The target was a bacterial thioesterase domain-containing protein.

Target sequence: MNDADTRLVSVLDSIPYARFLGIKAELAGDEMTAVLPFAQHIVGNPMLPAIHGGVLGAFMEMTALAQLSVAAPMKRQPRTIDVSIEYLRSGRPQTTYARASIKKLGRRIANVHVEAWQETRSAPIATLRGLFLVAPSED

Starting minibinder sequence: MKRRYLTLKLRNFTIRVRVPEDAKPDSDRGDLVDAFGEVFEDNDDLSDAELEELFREAQRQFDEQVARQ

A model of the two together, with the target as the first chain:
Amino acid sequence: MNDADTRLVSVLDSIPYARFLGIKAELAGDEMTAVLPFAQHIVGNPMLPAIHGGVLGAFMEMTALAQLSVAAPMKRQPRTIDVSIEYLRSGRPQTTYARASIKKLGRRIANVHVEAWQETRSAPIATLRGLFLVAPSED
Amino acid sequence: MKRRYLTLKLRNFTIRVRVPEDAKPDSDRGDLVDAFGEVFEDNDDLSDAELEELFREAQRQFDEQVARQ
Repeated sequence: MNDADTRLVSVLDSIPYARFLGIKAELAGDEMTAVLPFAQHIVGNPMLPAIHGGVLGAFMEMTALAQLSVAAPMKRQPRTIDVSIEYLRSGRPQTTYARASIKKLGRRIANVHVEAWQETRSAPIATLRGLFLVAPSED
Repeated sequence: MKRRYLTLKLRNFTIRVRVPEDAKPDSDRGDLVDAFGEVFEDNDDLSDAELEELFREAQRQFDEQVARQ
């Protein structure tokens, strides 16, 4: 297991809500894909049904934090300053995927965008843009 | 889509945020997120707490200016 895999496991293990939701992440080379398995307890509107927007938001935020930990060793864990989320379509009761794109990784702040999808990445169900406090170990 | 600039003034920093003309505070804050990151990503003079405080002030000014359309 390489250093990036170790950092990924460590960050996900440090977040109780990620463990509760069963969030997994897979590295394939440089690309990390986060996976939110479906479970009935994440349904927000059972009449549709649809995944709770707050769960989807937290999933995307945790995806961003995981991507930062994969990208570089940190003197301390990244912390969220704020996020802006767009919900594009209802999440169906099925597996959800997300990928983060680090737009800028500075010495103090990172700007990260996240897309979440269910069937195809070209049709995301939600997006996130966020600012994170970071402390990369050395540039 | 038409765009306009909002100018936010934070201590001695100026942030210009390009937003849609019909921007709404809670649904359009992503442009603020991106603009703030551009200005402060490598700032060494500010603490984490000061950066968080500046973002809250930026957010307050952003929401106020967006509401005045």

Every structure and every effect on binding described here was predicted by computation, not measured.

## Variant 1: N43A

On first inspection, N43A seemed to help predicted binding, and it became the running best. The binder's loop asparagine had only grazed target R108, whereas the alanine hydrogen-bonded to it through the backbone. Binder D42 also gained a salt bridge with target R107, suggesting that the smaller side chain let the loop settle.

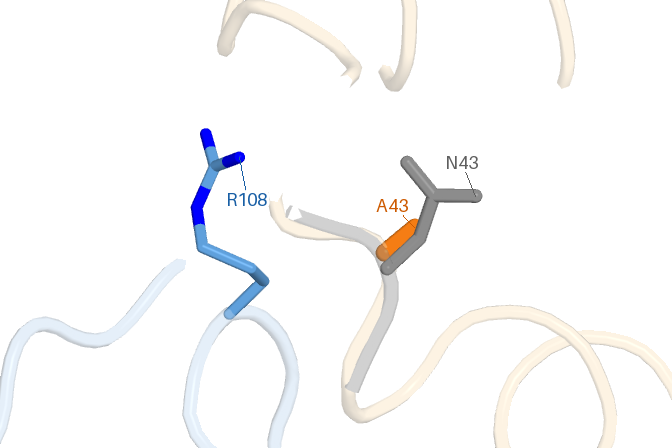
N43A beside target R108, with the old side chain in gray, the new one in orange and target residues in blue. Dashes in these pictures mark polar contacts in a single prediction; the text goes by what most predictions agree on, which may be fewer bonds.

## Variant 2: D48E and L51V

D48E with L51V had essentially no predicted effect and was not kept. In the binder's second helix, glutamate preserved salt bridges to target R76 and R79, and valine still rested against target I109 and L133. Both lost contact with target R108, apparently at little net cost.

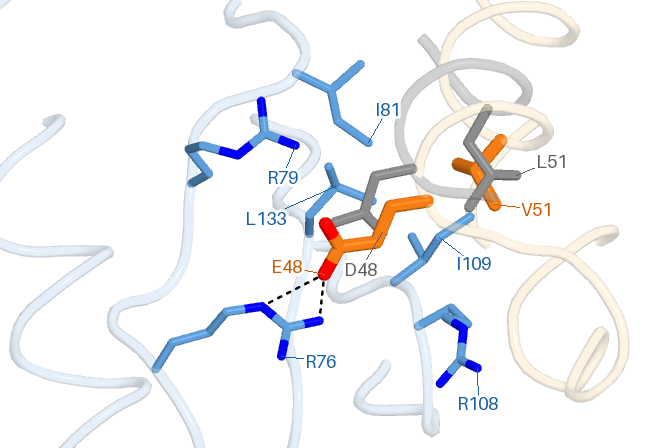
D48E and L51V near target R76, R79, R108, I109 and L133.

## Variant 3: D34H and D42Q

With D34H and D42Q, predicted recognition of the target deteriorated sharply. In the binder's first helix, histidine retained a hydrogen bond to target N111 but lost the bond to H113 and the salt bridge to R129. The loop glutamine scarcely reached target R107. Each mutation removed a negative charge facing an arginine, so either could have contributed.

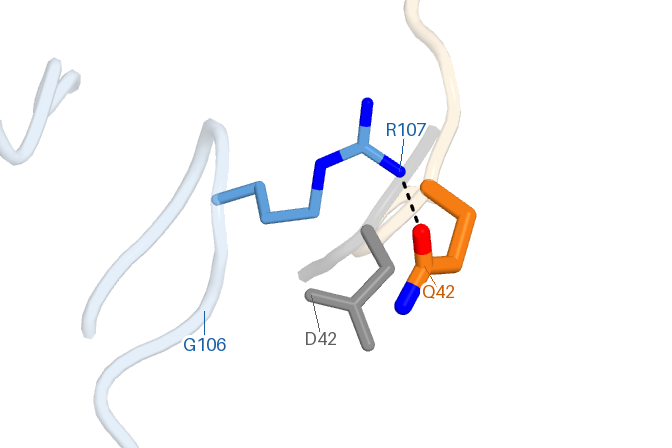
D42Q beside target G106 and R107.

## Variant 4: E41D and L51I

The E41D and L51I mutant looked unchanged in predicted binding and was set aside. The shorter loop aspartate traded backbone hydrogen bonds with target R107, R108 and I109 for a salt bridge to K104, perhaps an even exchange. Isoleucine reproduced the leucine's contacts.

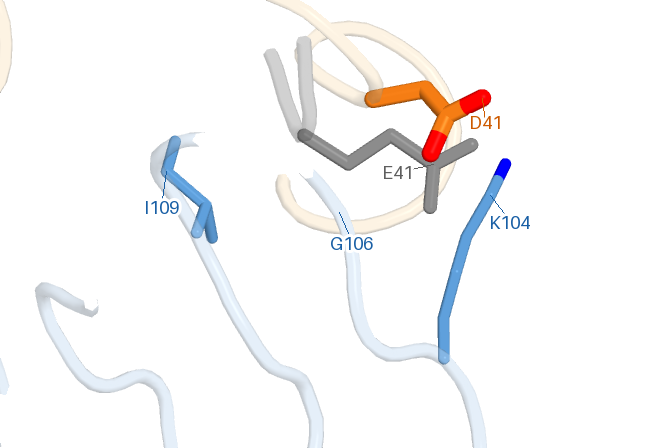
E41D near target K104, G106 and I109.

## Variant 5: F36W

When F36W was assessed, the modelled binder fell far below the running best. Phenylalanine in the first helix had lain against target I109 and L131; tryptophan kept only L131. Binder E41 also lost its backbone pairing with the target, suggesting that the larger ring displaced the adjoining loop.

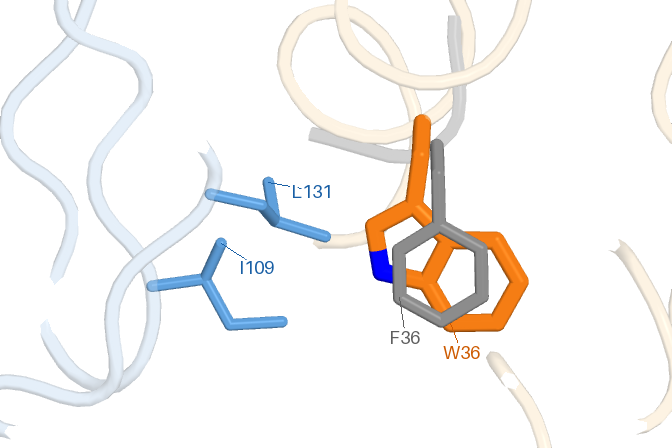
F36W beside target I109 and L131.

## Variant 6: G37H and D42E

The main point about G37H with D42E was that it greatly weakened the predicted interaction. Histidine reached target K104 and I109, where glycine had made little contact. Glutamate kept the salt bridge to target R107 but not the hydrogen bonds. Binder G30 and D31 lost their links to target S84 and R129, possibly because added bulk shifted the first helix.

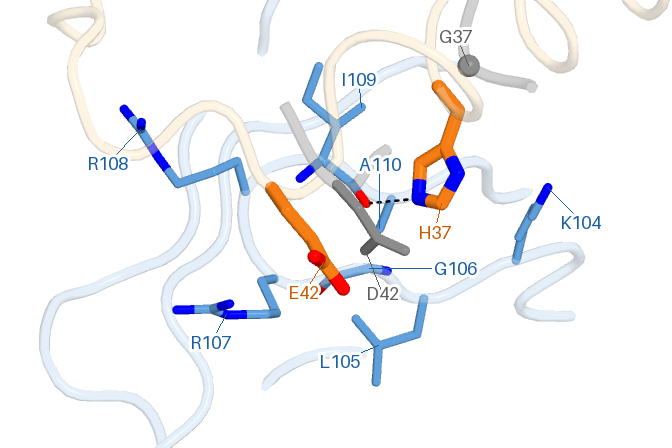
G37H and D42E near target K104, R107 and I109.

## Variant 7: E52R and F55Y

E52R with F55Y appeared to help predicted binding, and both entered the running best. In the second helix, arginine replaced a salt bridge to target R79 with a hydrogen bond to the T80 backbone. Tyrosine preserved the ring's contacts with target I81, D82 and L131 and added a hydrogen bond to D82. Both offered donors to the target's strand, although neither was tested alone.

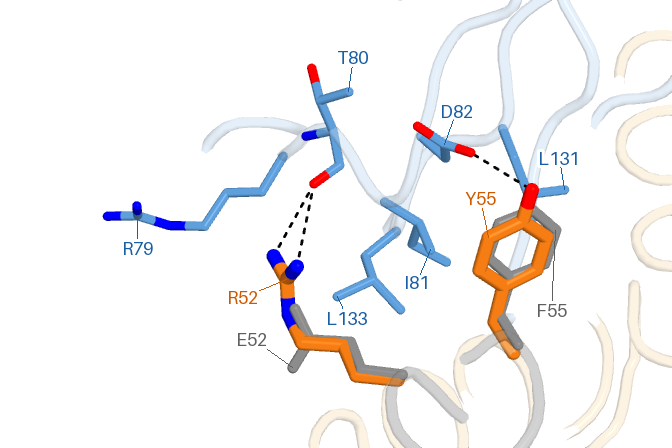
E52R and F55Y near target R79, T80, I81, D82 and L131.

## Variant 8: R29N, F40E, D42A and Q59N

The combination of R29N, F40E, D42A and Q59N was computed to be unfavorable. Binder N29 gained a hydrogen bond to target D82 while N59 lost one, and binder E40 bonded to the backbone of target R107 and R108. Alanine 42, however, gave up the aspartate's hold on R107, and binder E41 lost its backbone pairing. The reorganized loop plausibly outweighed the gains.

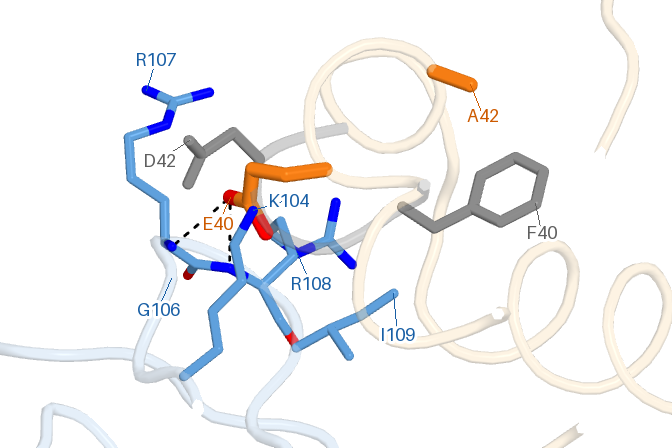
F40E and D42A near target G106, R107 and R108.

## Variant 9: R29Q and L46W

Once R29Q and L46W were made, modelled recognition deteriorated. Glutamine gained a backbone hydrogen bond to target S84, which arginine had merely brushed, and tryptophan retained the loop's backbone bond to target R108. Binder D28 gained bonds to target S84 and R129 but approached the like-charged E86. These contacts did not clearly explain the decline.

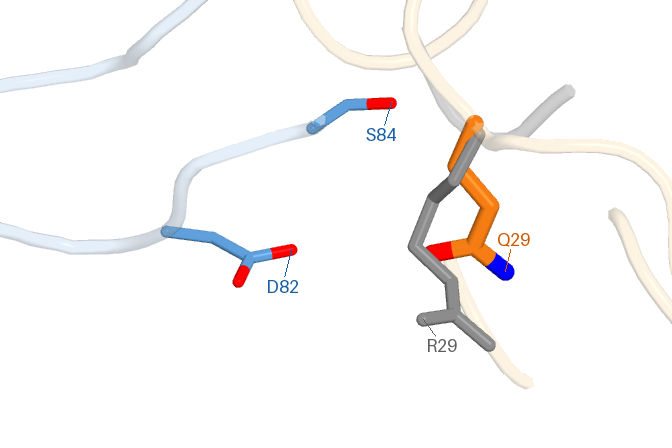
R29Q beside target D82 and S84.

## Variant 10: L46V

The L46V mutant looked like a step backward in predicted binding. Its backbone bond to target R108 survived, but binder D44 no longer lay against target R107, and binder Q59 lost its hydrogen bond to target D82. Leucine may therefore have acted indirectly, by supporting the loop's shape.

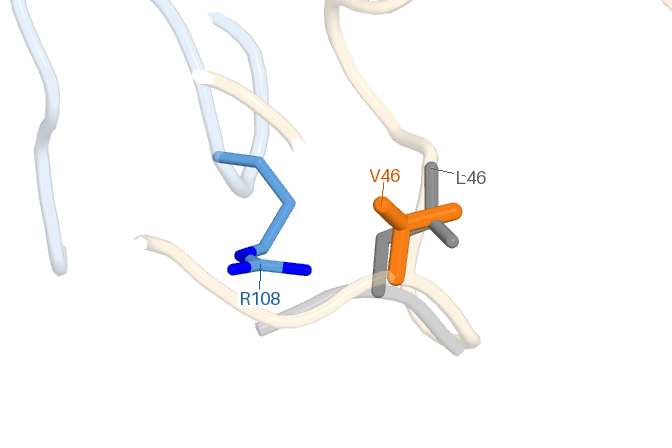
L46V beside target R108.

## Variant 11: G37S, D42S, A43Y and D44Q

Carrying G37S, D42S, A43Y and D44Q, the binder was predicted to underperform the running best by a wide margin. Serine 37 gained a hydrogen bond to target N111. In the loop, however, serine 42 hardly met target R107, tyrosine lost the backbone bond to R108, and glutamine reduced a salt bridge with R107 to a hydrogen bond. Removing acids from opposite these arginines was probably costly.

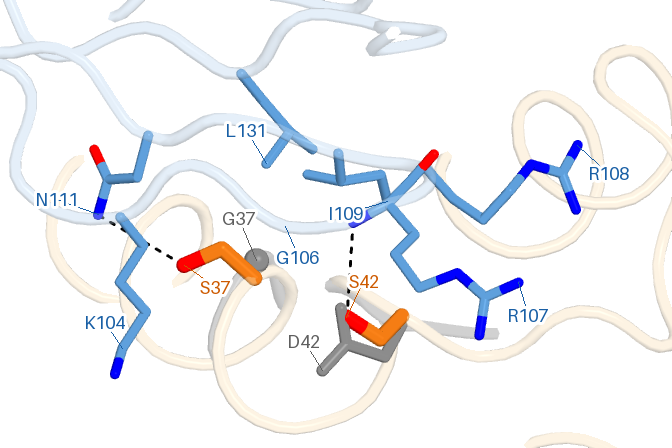
G37S and D42S near target R107, I109 and N111.

## Variant 12: V33F, F36L, L51F and R52K

Together, V33F, F36L, L51F and R52K weakened the modelled interaction. Phenylalanine 33 touched more of the target's sheet but lost the backbone bond to N111. Leucine 36 lost target I109, and phenylalanine 51 exchanged target R108 and L133 for I81 and L131. Lysine lost the bond to target T80 and sat near the positively charged R79. No single cause could be separated.

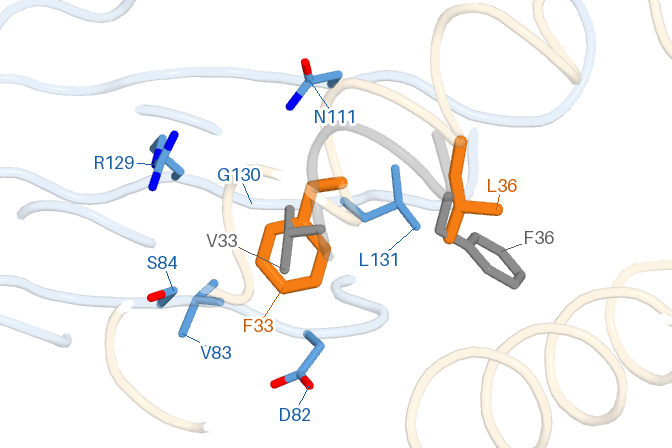
V33F and F36L near target D82, S84, N111, R129 and L131.

## Variant 13: D34E and E41Q

D34E with E41Q seemed neutral for predicted binding and was not adopted. Glutamate 34 lost the hydrogen bond to target N111 but still engaged H113 and R129, so the acid appeared to matter more than its length. Glutamine 41 preserved the backbone pairing with target R107, R108 and I109, which required no charge.

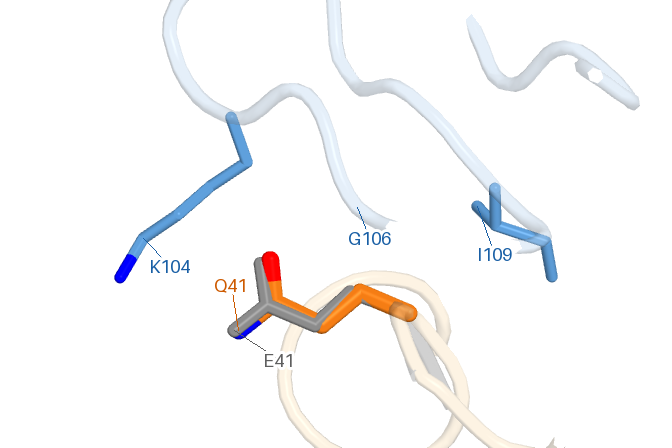
E41Q near target K104, G106 and I109.

## Variant 14: G37A

G37A had no appreciable computed effect, and glycine was retained. The added methyl group met target N111, which glycine had only skirted, while binder F36 lost contact with target I109. The first helix evidently had room for a small side chain here.

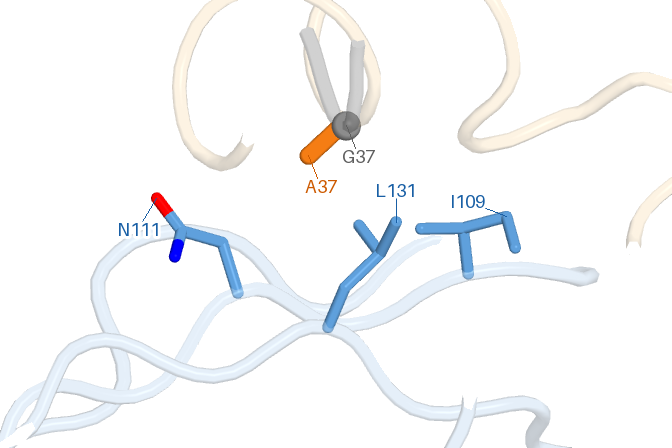
G37A near target I109, N111 and L131.

## Variant 15: A43Q and R52W

With A43Q and R52W in place, recognition was predicted to deteriorate. Glutamine kept the backbone bond to target R108. Tryptophan lay against target I81 and L133 but lacked arginine's hydrogen bond to T80, and binder L51 lost target I109. Hydrophobic bulk may have been a poor substitute for that polar contact.

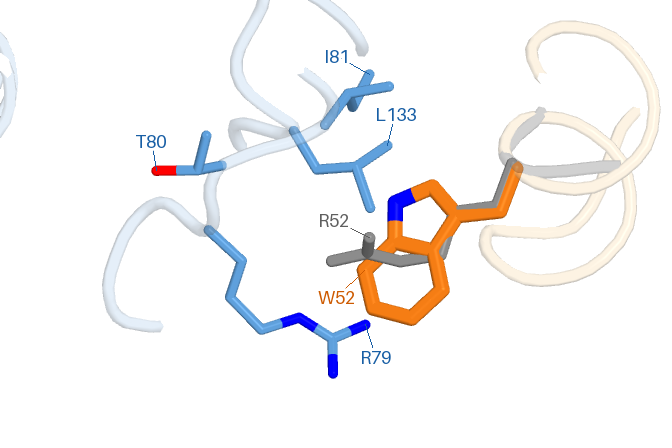
R52W near target R79, T80, I81 and L133.

## Variant 16: D42G

The D42G mutant looked like a setback in predicted binding. Glycine made no lasting contact where aspartate had bonded to target R107, and binder E41 and A43 lost backbone bonds as well. This mutation isolated position 42, suggesting that its aspartate both engaged the arginine and organized the loop.

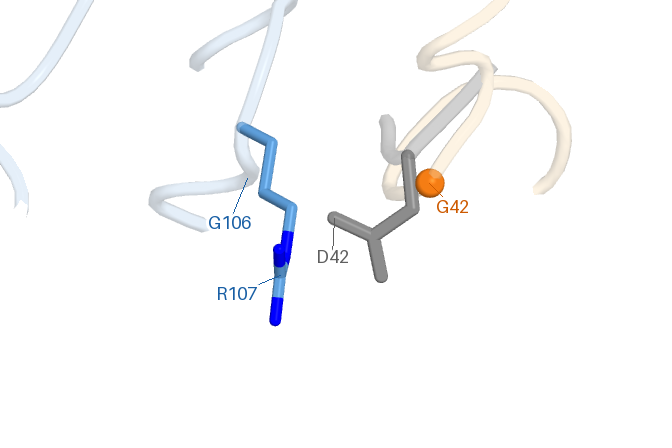
D42G beside target G106 and R107.

## Variant 17: R29L, V33T, E41H and Q59K

Assessed with R29L, V33T, E41H and Q59K, the modelled binder outperformed the running best, and all were kept. Leucine settled against target S84, and threonine preserved valine's contacts with target N111 and L131. Histidine maintained the loop's backbone pairing while adding contacts with target K104, G106 and I109. Lysine converted a hydrogen bond with target D82 into a salt bridge. The credit could not be divided among them.

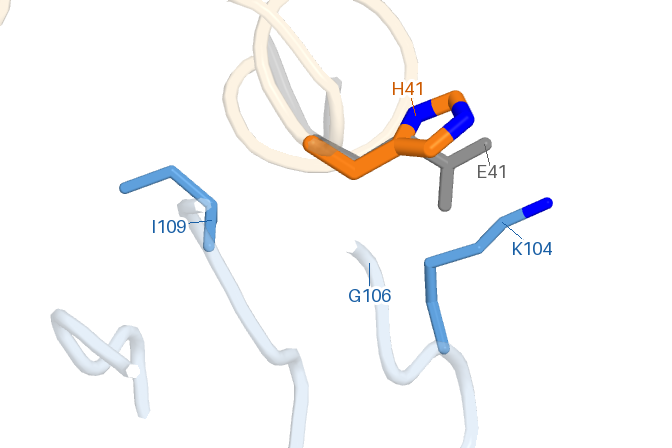
E41H near target K104, G106 and I109.

## The resulting design

The overall best design was variant 17, which combined R29L, V33T, E41H, N43A, E52R, F55Y and Q59K. It had a confidently modelled interface and was predicted to bind far better than the starting design.

Final sequence: MKRRYLTLKLRNFTIRVRVPEDAKPDSDLGDLTDAFGEVFHDADDLSDAELRELYREAKRQFDEQVARQ

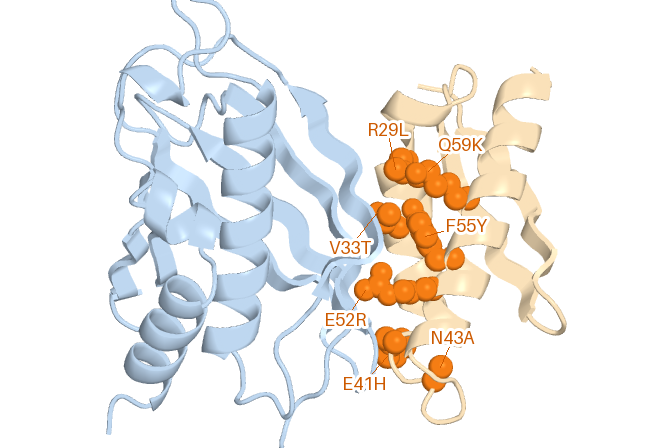
The final complex, with the target in pale blue, the binder in pale orange and side chains that differ from the start as orange spheres.

The predictions favored a binder that covered the target's hydrophobic strand residues and complemented the charges around them. Binder F36, L51 and Y55 covered target I81, I109, L131 and L133 between them. Acids at binder positions 31 and 34 faced target R129, those at 42 and 44 faced R107, and that at 48 faced R76 and R108. Near target T80 and D82, the preferred designs instead offered hydrogen-bond donors, namely binder R52, Y55 and K59.

The binder's loop fared best with aspartate at 42, alanine at 43 and leucine at 46, while position 41 paired with the target's backbone as glutamate, glutamine or histidine. The predictions most clearly disfavored tryptophan at 36, valine at 46 and the loss of D42, every replacement of which belonged to a poorer variant. Evidence from combined mutations also argued, less directly, for keeping position 34 acidic, 37 small and 52 an arginine.